Interviewer: How does a nanobody grip a mostly helical surface where aspartates, glutamate and arginine lie among methionine, isoleucine and leucine? Covering nonpolar side chains is favorable, but burying a charge without a partner is costly. The target is a DUF86 domain-containing protein from Pseudomonadota.

Target sequence: MKRHARRVPERIQDVLEAIGNIAADTQGMTEGEFLADGKTQRAVIESLIVMGEAANRIMRMDPGLEQTAPALWQHFRDAYDMRIILTHEYFRVDAALVWATVQHDLPAFKSELLRS

Starting nanobody: QVQLVETGGGLVQPGGSLRLSCTASGFNIGSYLMNWVRQAPGKGLEWLSGIRSRGDITSYADSVKGRFTISRDNAKNTLYLQMNSLQPDDTAVYFCARGKYNFDVPSPDLLDYWGQGTQVTVSS

A model of the two together, with the target as the first chain:
């Protein structure tokens, strides 16, 4: 338990880095441009998968966050759910869902991470 | 132990309204995407609407957009569907269902727990 909790800041940095990479990769893009850009889509999807794995590790290492930071905890759960969808249900995911996740969820997630 | 119970179905005239409720037990809906699905007589399942755990994002099938409104009260562990401007082709058994994931991928395959359904009949 304590050994895993000592690694939580490293996993939070992994999440912040992934958010930053996605922001850089999509900077200045419209949704239409993203939907037509398979290379950027693949880069963003890779970063979402990395983010979701880091989120899962944080939740396993510090389960008390569910009680102390429930809004942040829900962001971790959502990030892991997205990883699962992108890796197990890929035929159900389209680029529009990926774009909506980037635009709607990630700014709020970053905000919650920086407040903790 | 997970249970979903729909109420509020019944007989209504065309143009009428109904409000369905779905009360959950055995889990906290505040952590899950919740959905409404219907099955008309002799037809397959039709996903209608979903609402993310925080209530911040809702989605609707084109067939009900503008007429139906999904909402949730996480404190009461209850999901709602307000149905307005009902027509005879809205006649169906209505189910609430919990999403496997907190993302709007509207497929019955991705709904892991279902209620038993409530009948809505729209008839003149």
């Amino acid at each position: 338990m304590k050994r895993h909790a000592r690694r939580v800041p490293e996993r939070i940095q992994d999440v912040l880095e992934a958010i930053g990479n996605i922001a850089a990769d999509t900077q200045g893009m419209t949704e239409g441009e993203f939907l037509a850009d398979g290379k950027t889509q693949r880069a963003v999807i890779e970063s979402l998968i990395v983010m979701g794995e880091a989120a899962n590790r944080i939740m396993r290492m510090d389960p008390g966050l569910e009680q102390t930071a429930p809004a942040l905890w829900q962001h971790f759960r959502d990030a892991y759910d997205m990883r699962i969808i992108l890796t197990h249900e890929y035929f159900r995911v389209d680029a529009a869902l990926v774009w909506a996740t980037v635009q709607h969820d990630l700014p709020a997630f970053k905000s919650e991470l920086l407040r903790s | 132990q997970v249970q979903l119970v729909e109420t509020g179905g019944g007989l209504v005239q065309p143009g009428g309204s109904l409000r369905l409720s779905c009360t959950a037990s055995g889990f906290n809906i505040g952590s899950y995407l919740m959905n409404w699905v219907r099955q008309a007589p002799g037809k397959g399942l039709e996903w209608l609407s979903g609402i993310r755990s925080r209530g911040d994002i809702t989605s609707y099938a084109d067939s009900v957009k503008g007429r139906f409104t999904i909402s949730r009260d996480n404190a009461k562990n209850t999901l709602y569907l307000q149905m307005n401007s009902l027509q005879p082709d809205d006649t169906a058994v209505y189910f609430c269902a919990r999403g496997k994931y907190n993302f709007d991928v509207p497929s019955p395959d991705l709904l892991d727990y279902w209620g038993q359904g409530t009948q809505v009949t729209v008839s003149s």

Designer: Every structure and outcome here comes from computation rather than experiment. Numbering runs sequentially along each chain, not by an antibody scheme. Each mutant is built on and compared with the reference, the best design so far.

Interviewer: What does F103Y+V105P do in the binder's CDR3 loop?

Designer: It comes out behind in the prediction. Binder Phe103 lies against target Asp78, Asp81, Met82 and Ile85, and binder Val105 against target Arg92. The swaps add a ring hydroxyl and restrict the backbone, but the mutant cannot be placed reliably, so neither can be singled out.

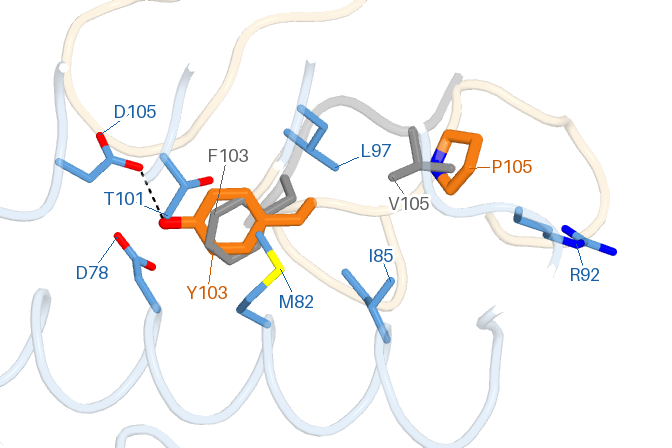
F103Y+V105P, with old side chains gray, new ones orange, and target residues including Asp78, Met82, Ile85 and Arg92 blue. The close-ups each come from a single predicted structure, whose polar contacts are dashed; the text goes by what most predictions agree on, which may be fewer bonds.

Interviewer: And P106S, in the same loop?

Designer: It is predicted to stabilize the complex and becomes the reference. Neither proline nor serine keeps a steady contact with the target, so contacts don't explain the gain. Releasing proline's backbone constraint may help the loop settle.

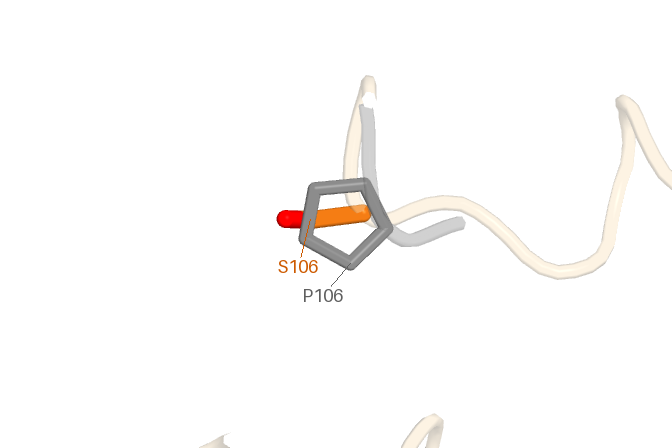
P106S, with no target residue near enough to draw.

Interviewer: How does S53R+Y101W fare?

Designer: Predicted affinity is far lower. The binder's Ser53, in CDR2, only grazes target Gln74, while its Tyr101 rests on target Asp81, Ile84 and Ile85. Both replacements are bulkier and might crowd the interface, though there is no dependable pose to show it.

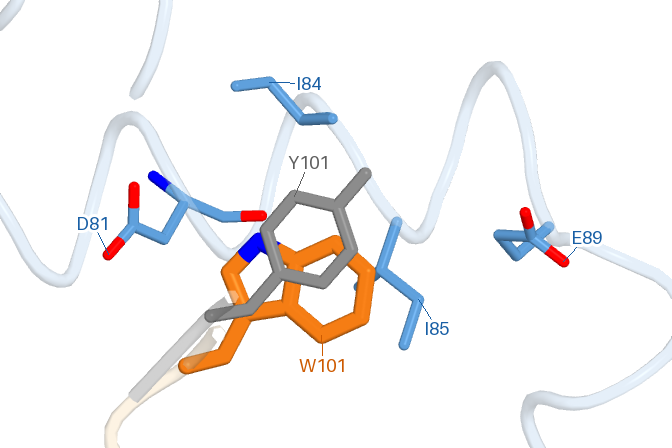
Y101W beside target Asp81, Ile84, Ile85 and Glu89.

Interviewer: What about V105D alone?

Designer: It is predicted to be strongly deleterious. Binder Val105 now just brushes target Leu97, yet with aspartate the binder's placement becomes uncertain. Losing so light a contact hardly explains that. Perhaps a carboxylate is costly in nonpolar surroundings, or disturbs the loop's shape.

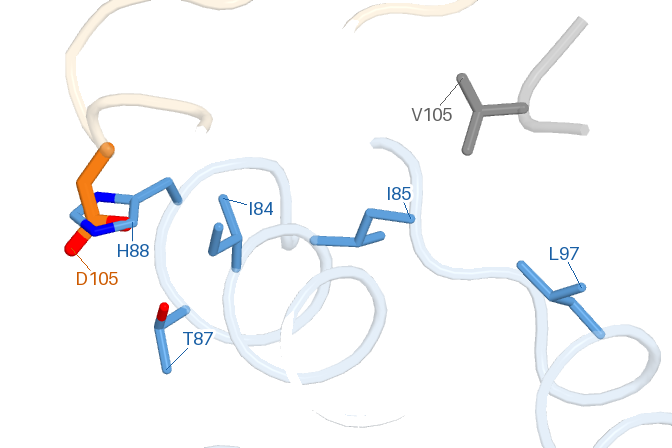
V105D laid onto the earlier pose, with target Ile84, Ile85, Thr87, His88 and Leu97.

Interviewer: What happens with N102H+L110E?

Designer: It underperforms badly in silico. Binder Asn102 hydrogen-bonds to target Asp78 and has a backbone hydrogen bond with Asp81, while binder Leu110 leans on target Arg92. Histidine changes the hydrogen-bonding geometry, and glutamate trades nonpolar surface for charge. It could in principle pair with that arginine, but no trustworthy pose emerges.

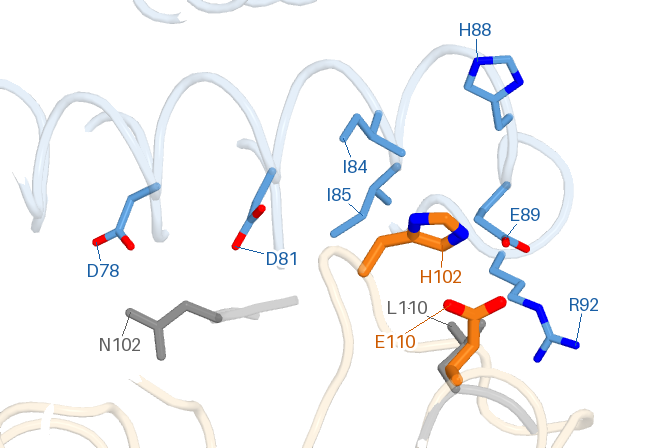
N102H+L110E laid onto the earlier pose, with target residues including Asp78, Asp81, Glu89 and Arg92.

Interviewer: F103L exchanges one nonpolar side chain for another. What follows?

Designer: It is predicted to destabilize the complex greatly. Leucine keeps the contacts with target Met82 and Ile85 but loses those with Asp78 and Asp81, and the binder shifts. This isolated swap suggests that being nonpolar is insufficient here, and that the ring's reach and flat shape matter.

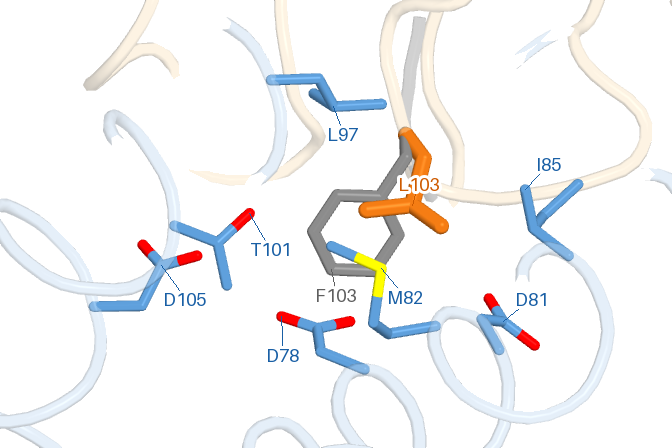
F103L among target residues including Asp78, Asp81, Met82 and Ile85.

Interviewer: And F103Y+L110R?

Designer: That mutant comes out far behind in the prediction, with no reliable placement. Tyrosine would bring a hydroxyl toward the patch around target Met82 and Ile85, and arginine would put a like charge where binder Leu110 meets target Arg92. Either could be responsible.

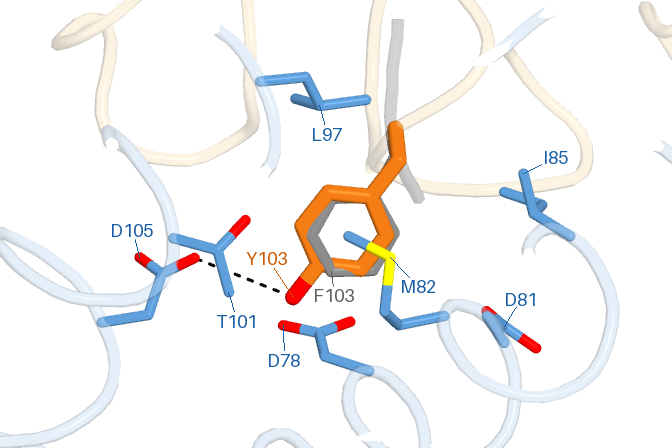
F103Y among target residues including Asp78, Met82, Ile85 and Leu97.

Interviewer: What of Y32W+I57Y, in CDR1 and CDR2?

Designer: Predicted affinity is much lower. Binder position 32 skims target Arg77 with either ring. Binder Ile57 sits against target His104, whereas tyrosine only grazes His104 and Asp105. Elsewhere, binder Ser53 gains a hydrogen bond to target Gln74, and binder Arg54 meets target His75. Looser packing at position 57 may contribute to the loss, but the swaps aren't separated.

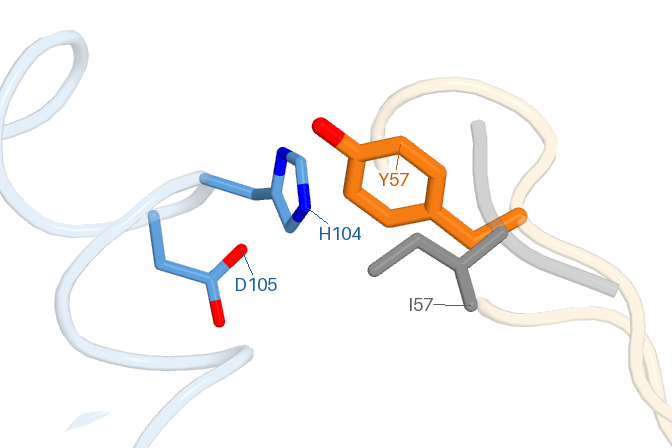
I57Y beside target His104 and Asp105.

Interviewer: How does D104P+P108V compare?

Designer: It outperforms the reference in silico, so both swaps are carried forward with P106S. Binder Asp104 has no steady target partner, and its replacement lightly touches target Leu97. Position 108 stays out of contact.

The surroundings rearrange. The binder's Ser59 and Phe103 reach target Leu97, and its Arg54 gains a salt bridge to target Asp105. Its Ser31 loses a backbone hydrogen bond with target Arg77, and its Ile57 and Asn102 lose packing against target His104 and Asp78, respectively. Relocating a proline may reshape CDR3, and shedding a negative charge may suit this acidic surface.

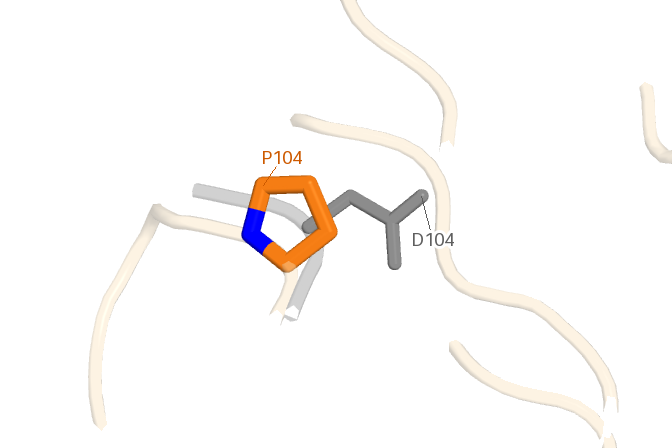
D104P, with no target residue near enough to draw.

Interviewer: What does N102R+S106Q bring?

Designer: It is predicted to be deleterious. Binder Asn102's hydrogen bonds with target Asp78 and Asp81 go, and the arginine lies against target Asp81 and Arg77, close to a like charge. Binder Ser106, which by now has a backbone hydrogen bond with target Arg92, gives way to a glutamine that merely brushes Arg92 and Asp94. The lost bonds and repulsion plausibly outweigh gains such as a salt bridge from binder Asp109 to target Arg92.

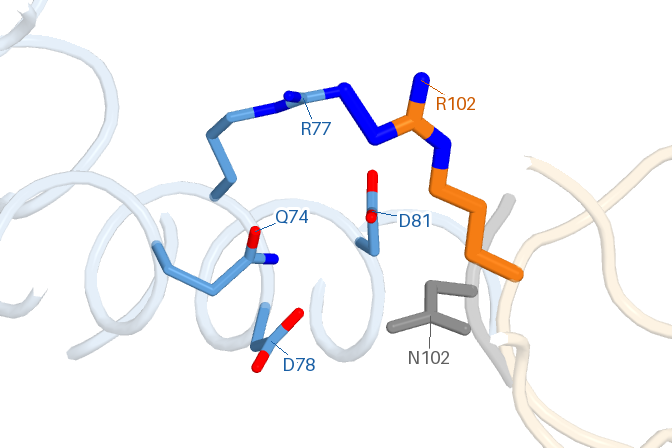
N102R beside target Gln74, Arg77, Asp78 and Asp81.

Interviewer: And N28T, in CDR1?

Designer: It is predicted to be neutral, and the reference stays. Neither small polar side chain has a lasting target contact, which fits the lack of effect.

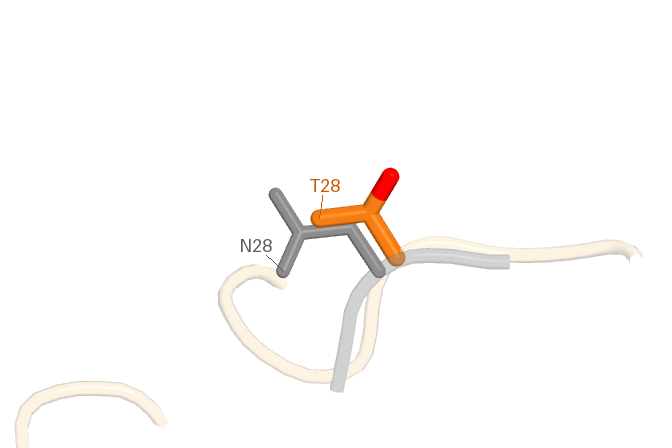
N28T, with no target residue near enough to draw.

Interviewer: Where does R52Y+S107E land?

Designer: Far behind in the prediction. Binder Arg52, in CDR2, forms a salt bridge with target Asp105, while tyrosine lies against Asp78 and Asp105 without balancing their charge. Glutamate at binder position 107 contacts target Arg92, as serine does, but forms no salt bridge. Binder Ser106 also loses its backbone hydrogen bond there. The missing positive charge is a likely cause, though it isn't isolated.

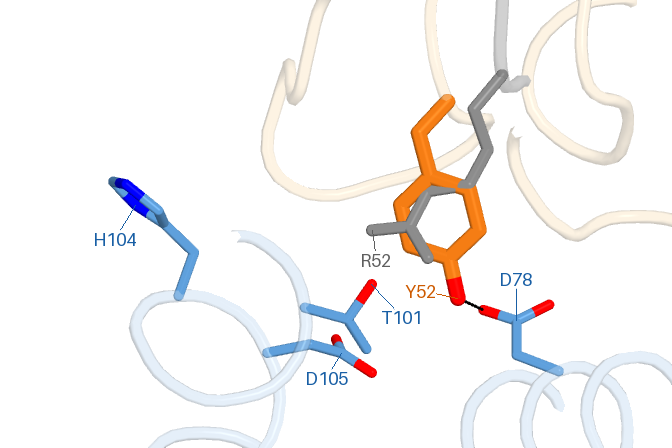
R52Y beside target Asp78, Thr101, His104 and Asp105.

Interviewer: And R52E+S107E?

Designer: It is predicted to destabilize the complex severely, and no convincing pose remains. Glutamate at binder position 52 would face target Asp105, turning attraction into repulsion. Both mutants at this position also carry S107E, however, so that swap may share the blame.

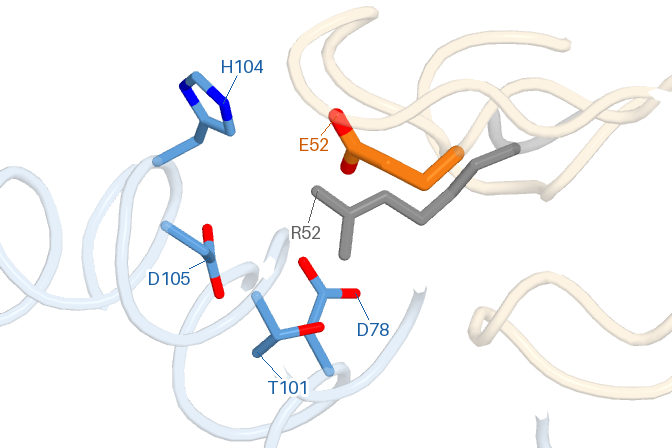
R52E beside target Asp78, Thr101, His104 and Asp105.

Interviewer: What is the result of N102K+F103Y?

Designer: It underperforms by a wide margin in silico. Lysine only skims target Gln74, Asp78 and Asp81, giving up the asparagine's hydrogen bonds. Binder Phe103 now nestles among target Met82, Ile85, Val93 and Leu97. Tyrosine keeps most of that, reaches target Asp78 and Asp81, and hydrogen-bonds to Asp78's backbone. That new bond may not repay the bonds lost next door and the cost of taking a hydroxyl out of water.

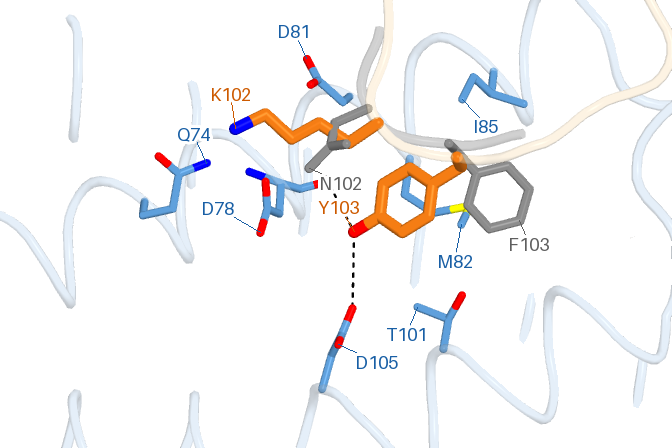
N102K+F103Y among target residues including Gln74, Asp78, Asp81, Met82 and Ile85.

Interviewer: How about L33A+S107D?

Designer: It is predicted to be beneficial, and both swaps join the reference. Binder position 33, in CDR1, has no steady target contact before or after. Aspartate at 107 keeps serine's contact with target Arg92 and adds a salt bridge. Being shorter than glutamate, it may place its charge more suitably, though L33A could also help indirectly.

Elsewhere, the binder's Lys100 pairs with target Glu89, its Ile57 returns to target His104, and its Arg54 meets target Gln74 while losing the bridge to Asp105. Its Ser59 and Tyr101 lose packing against target Leu97 and Asp81, respectively.

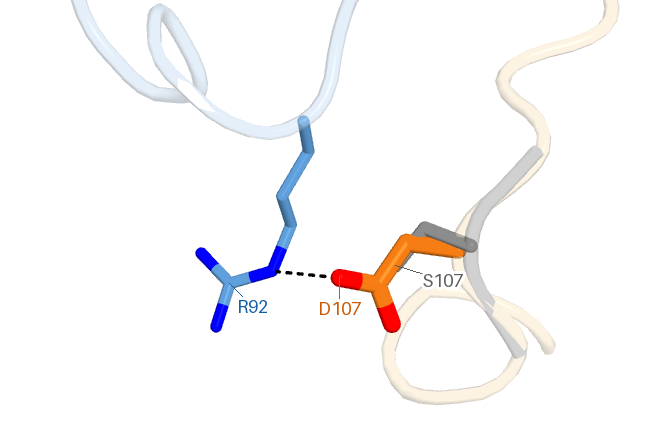
S107D beside target Arg92, with the old binder laid onto the new pose.

Interviewer: What does D107W do at that position?

Designer: Predicted affinity is lower. Tryptophan spreads over target Glu89 and Arg92 but cannot form aspartate's salt bridge. Target Glu89 also loses its salt bridge with binder Lys100 and its hydrogen bond with binder Tyr101. Other contacts appear, including a hydrogen bond from binder Asn102 to target Asp78, yet charge pairing seems worth more here than bulk.

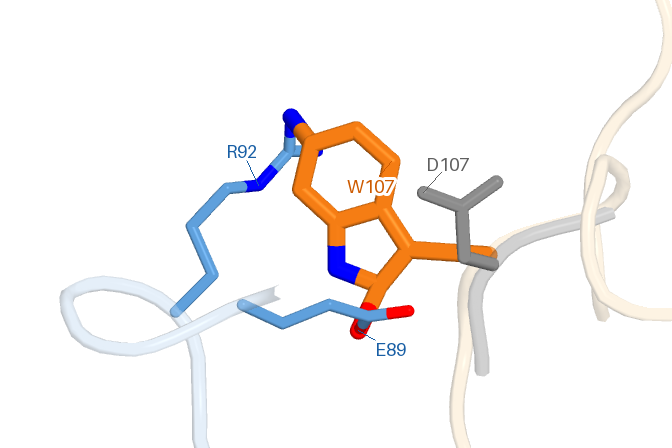
D107W beside target Glu89 and Arg92, with the old binder laid onto the new pose.

Interviewer: And P104M?

Designer: It is predicted to be highly deleterious. Both side chains rest against target Leu97, although binder Phe103 loses contact with target Thr101. That small change scarcely accounts for the drop. Proline may be holding the backbone in a shape that positions the neighboring ring.

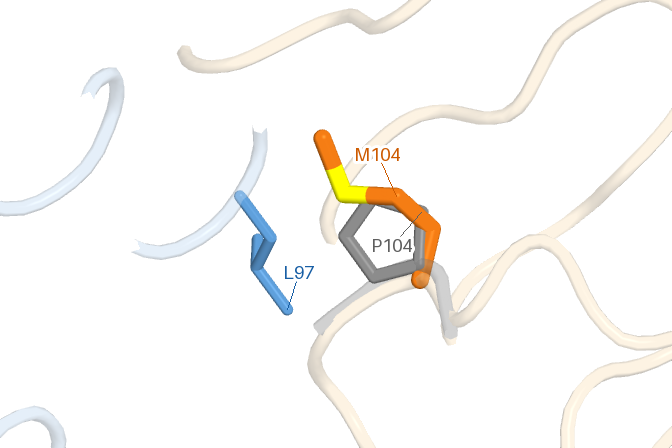
P104M beside target Leu97.

Interviewer: Which design is best overall?

Designer: The one carrying L33A+D104P+P106S+S107D+P108V. It comes out far ahead of the start in the prediction, with moderate confidence in its modelled interface.

Its sequence: QVQLVETGGGLVQPGGSLRLSCTASGFNIGSYAMNWVRQAPGKGLEWLSGIRSRGDITSYADSVKGRFTISRDNAKNTLYLQMNSLQPDDTAVYFCARGKYNFPVSDVDLLDYWGQGTQVTVSS

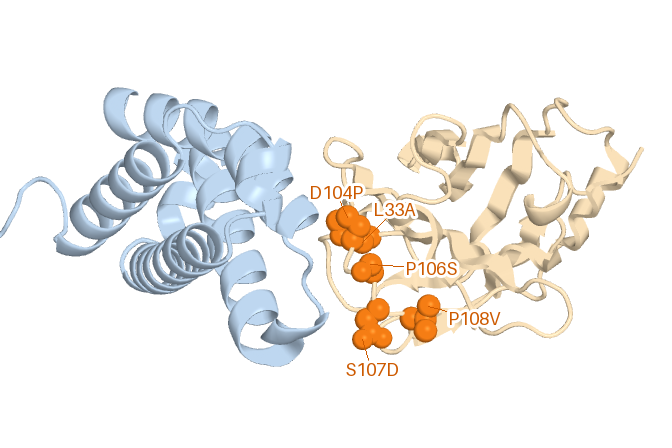
The whole final complex, with the target pale blue, the binder pale orange, and side chains that differ from the start as orange spheres.

Interviewer: So what does this target want from a binder?

Designer: The predictions favor a nonpolar center surrounded by matched charges. Binder Phe103 covers target Met82, Ile85 and Leu97 and reaches Asp78 and Thr101. Around it, the binder's rigid Pro104 meets target Leu97, its compact Asn102 hydrogen-bonds to target Asp81, and its Tyr101 rests on target Ile85 while hydrogen-bonding to Glu89.

Positive side chains meet the acids: binder Arg52 pairs with target Asp78 and Asp105, binder Arg54 with target Asp78, and binder Lys100 with target Glu89. The binder's short, negative Asp107 answers target Arg92. At the edges, binder Asp56 and Ile57 lie against target His104, and binder Leu110 against target Glu89 and Arg92.

Single swaps in the binder argue against leucine at 103, methionine at 104, aspartate at 105 and tryptophan at 107. With less certainty, because the swaps come in pairs, the predictions also disfavor tyrosine at 103, larger side chains at 57, 101 or 102, a charge at 110, and giving up the arginine at 52.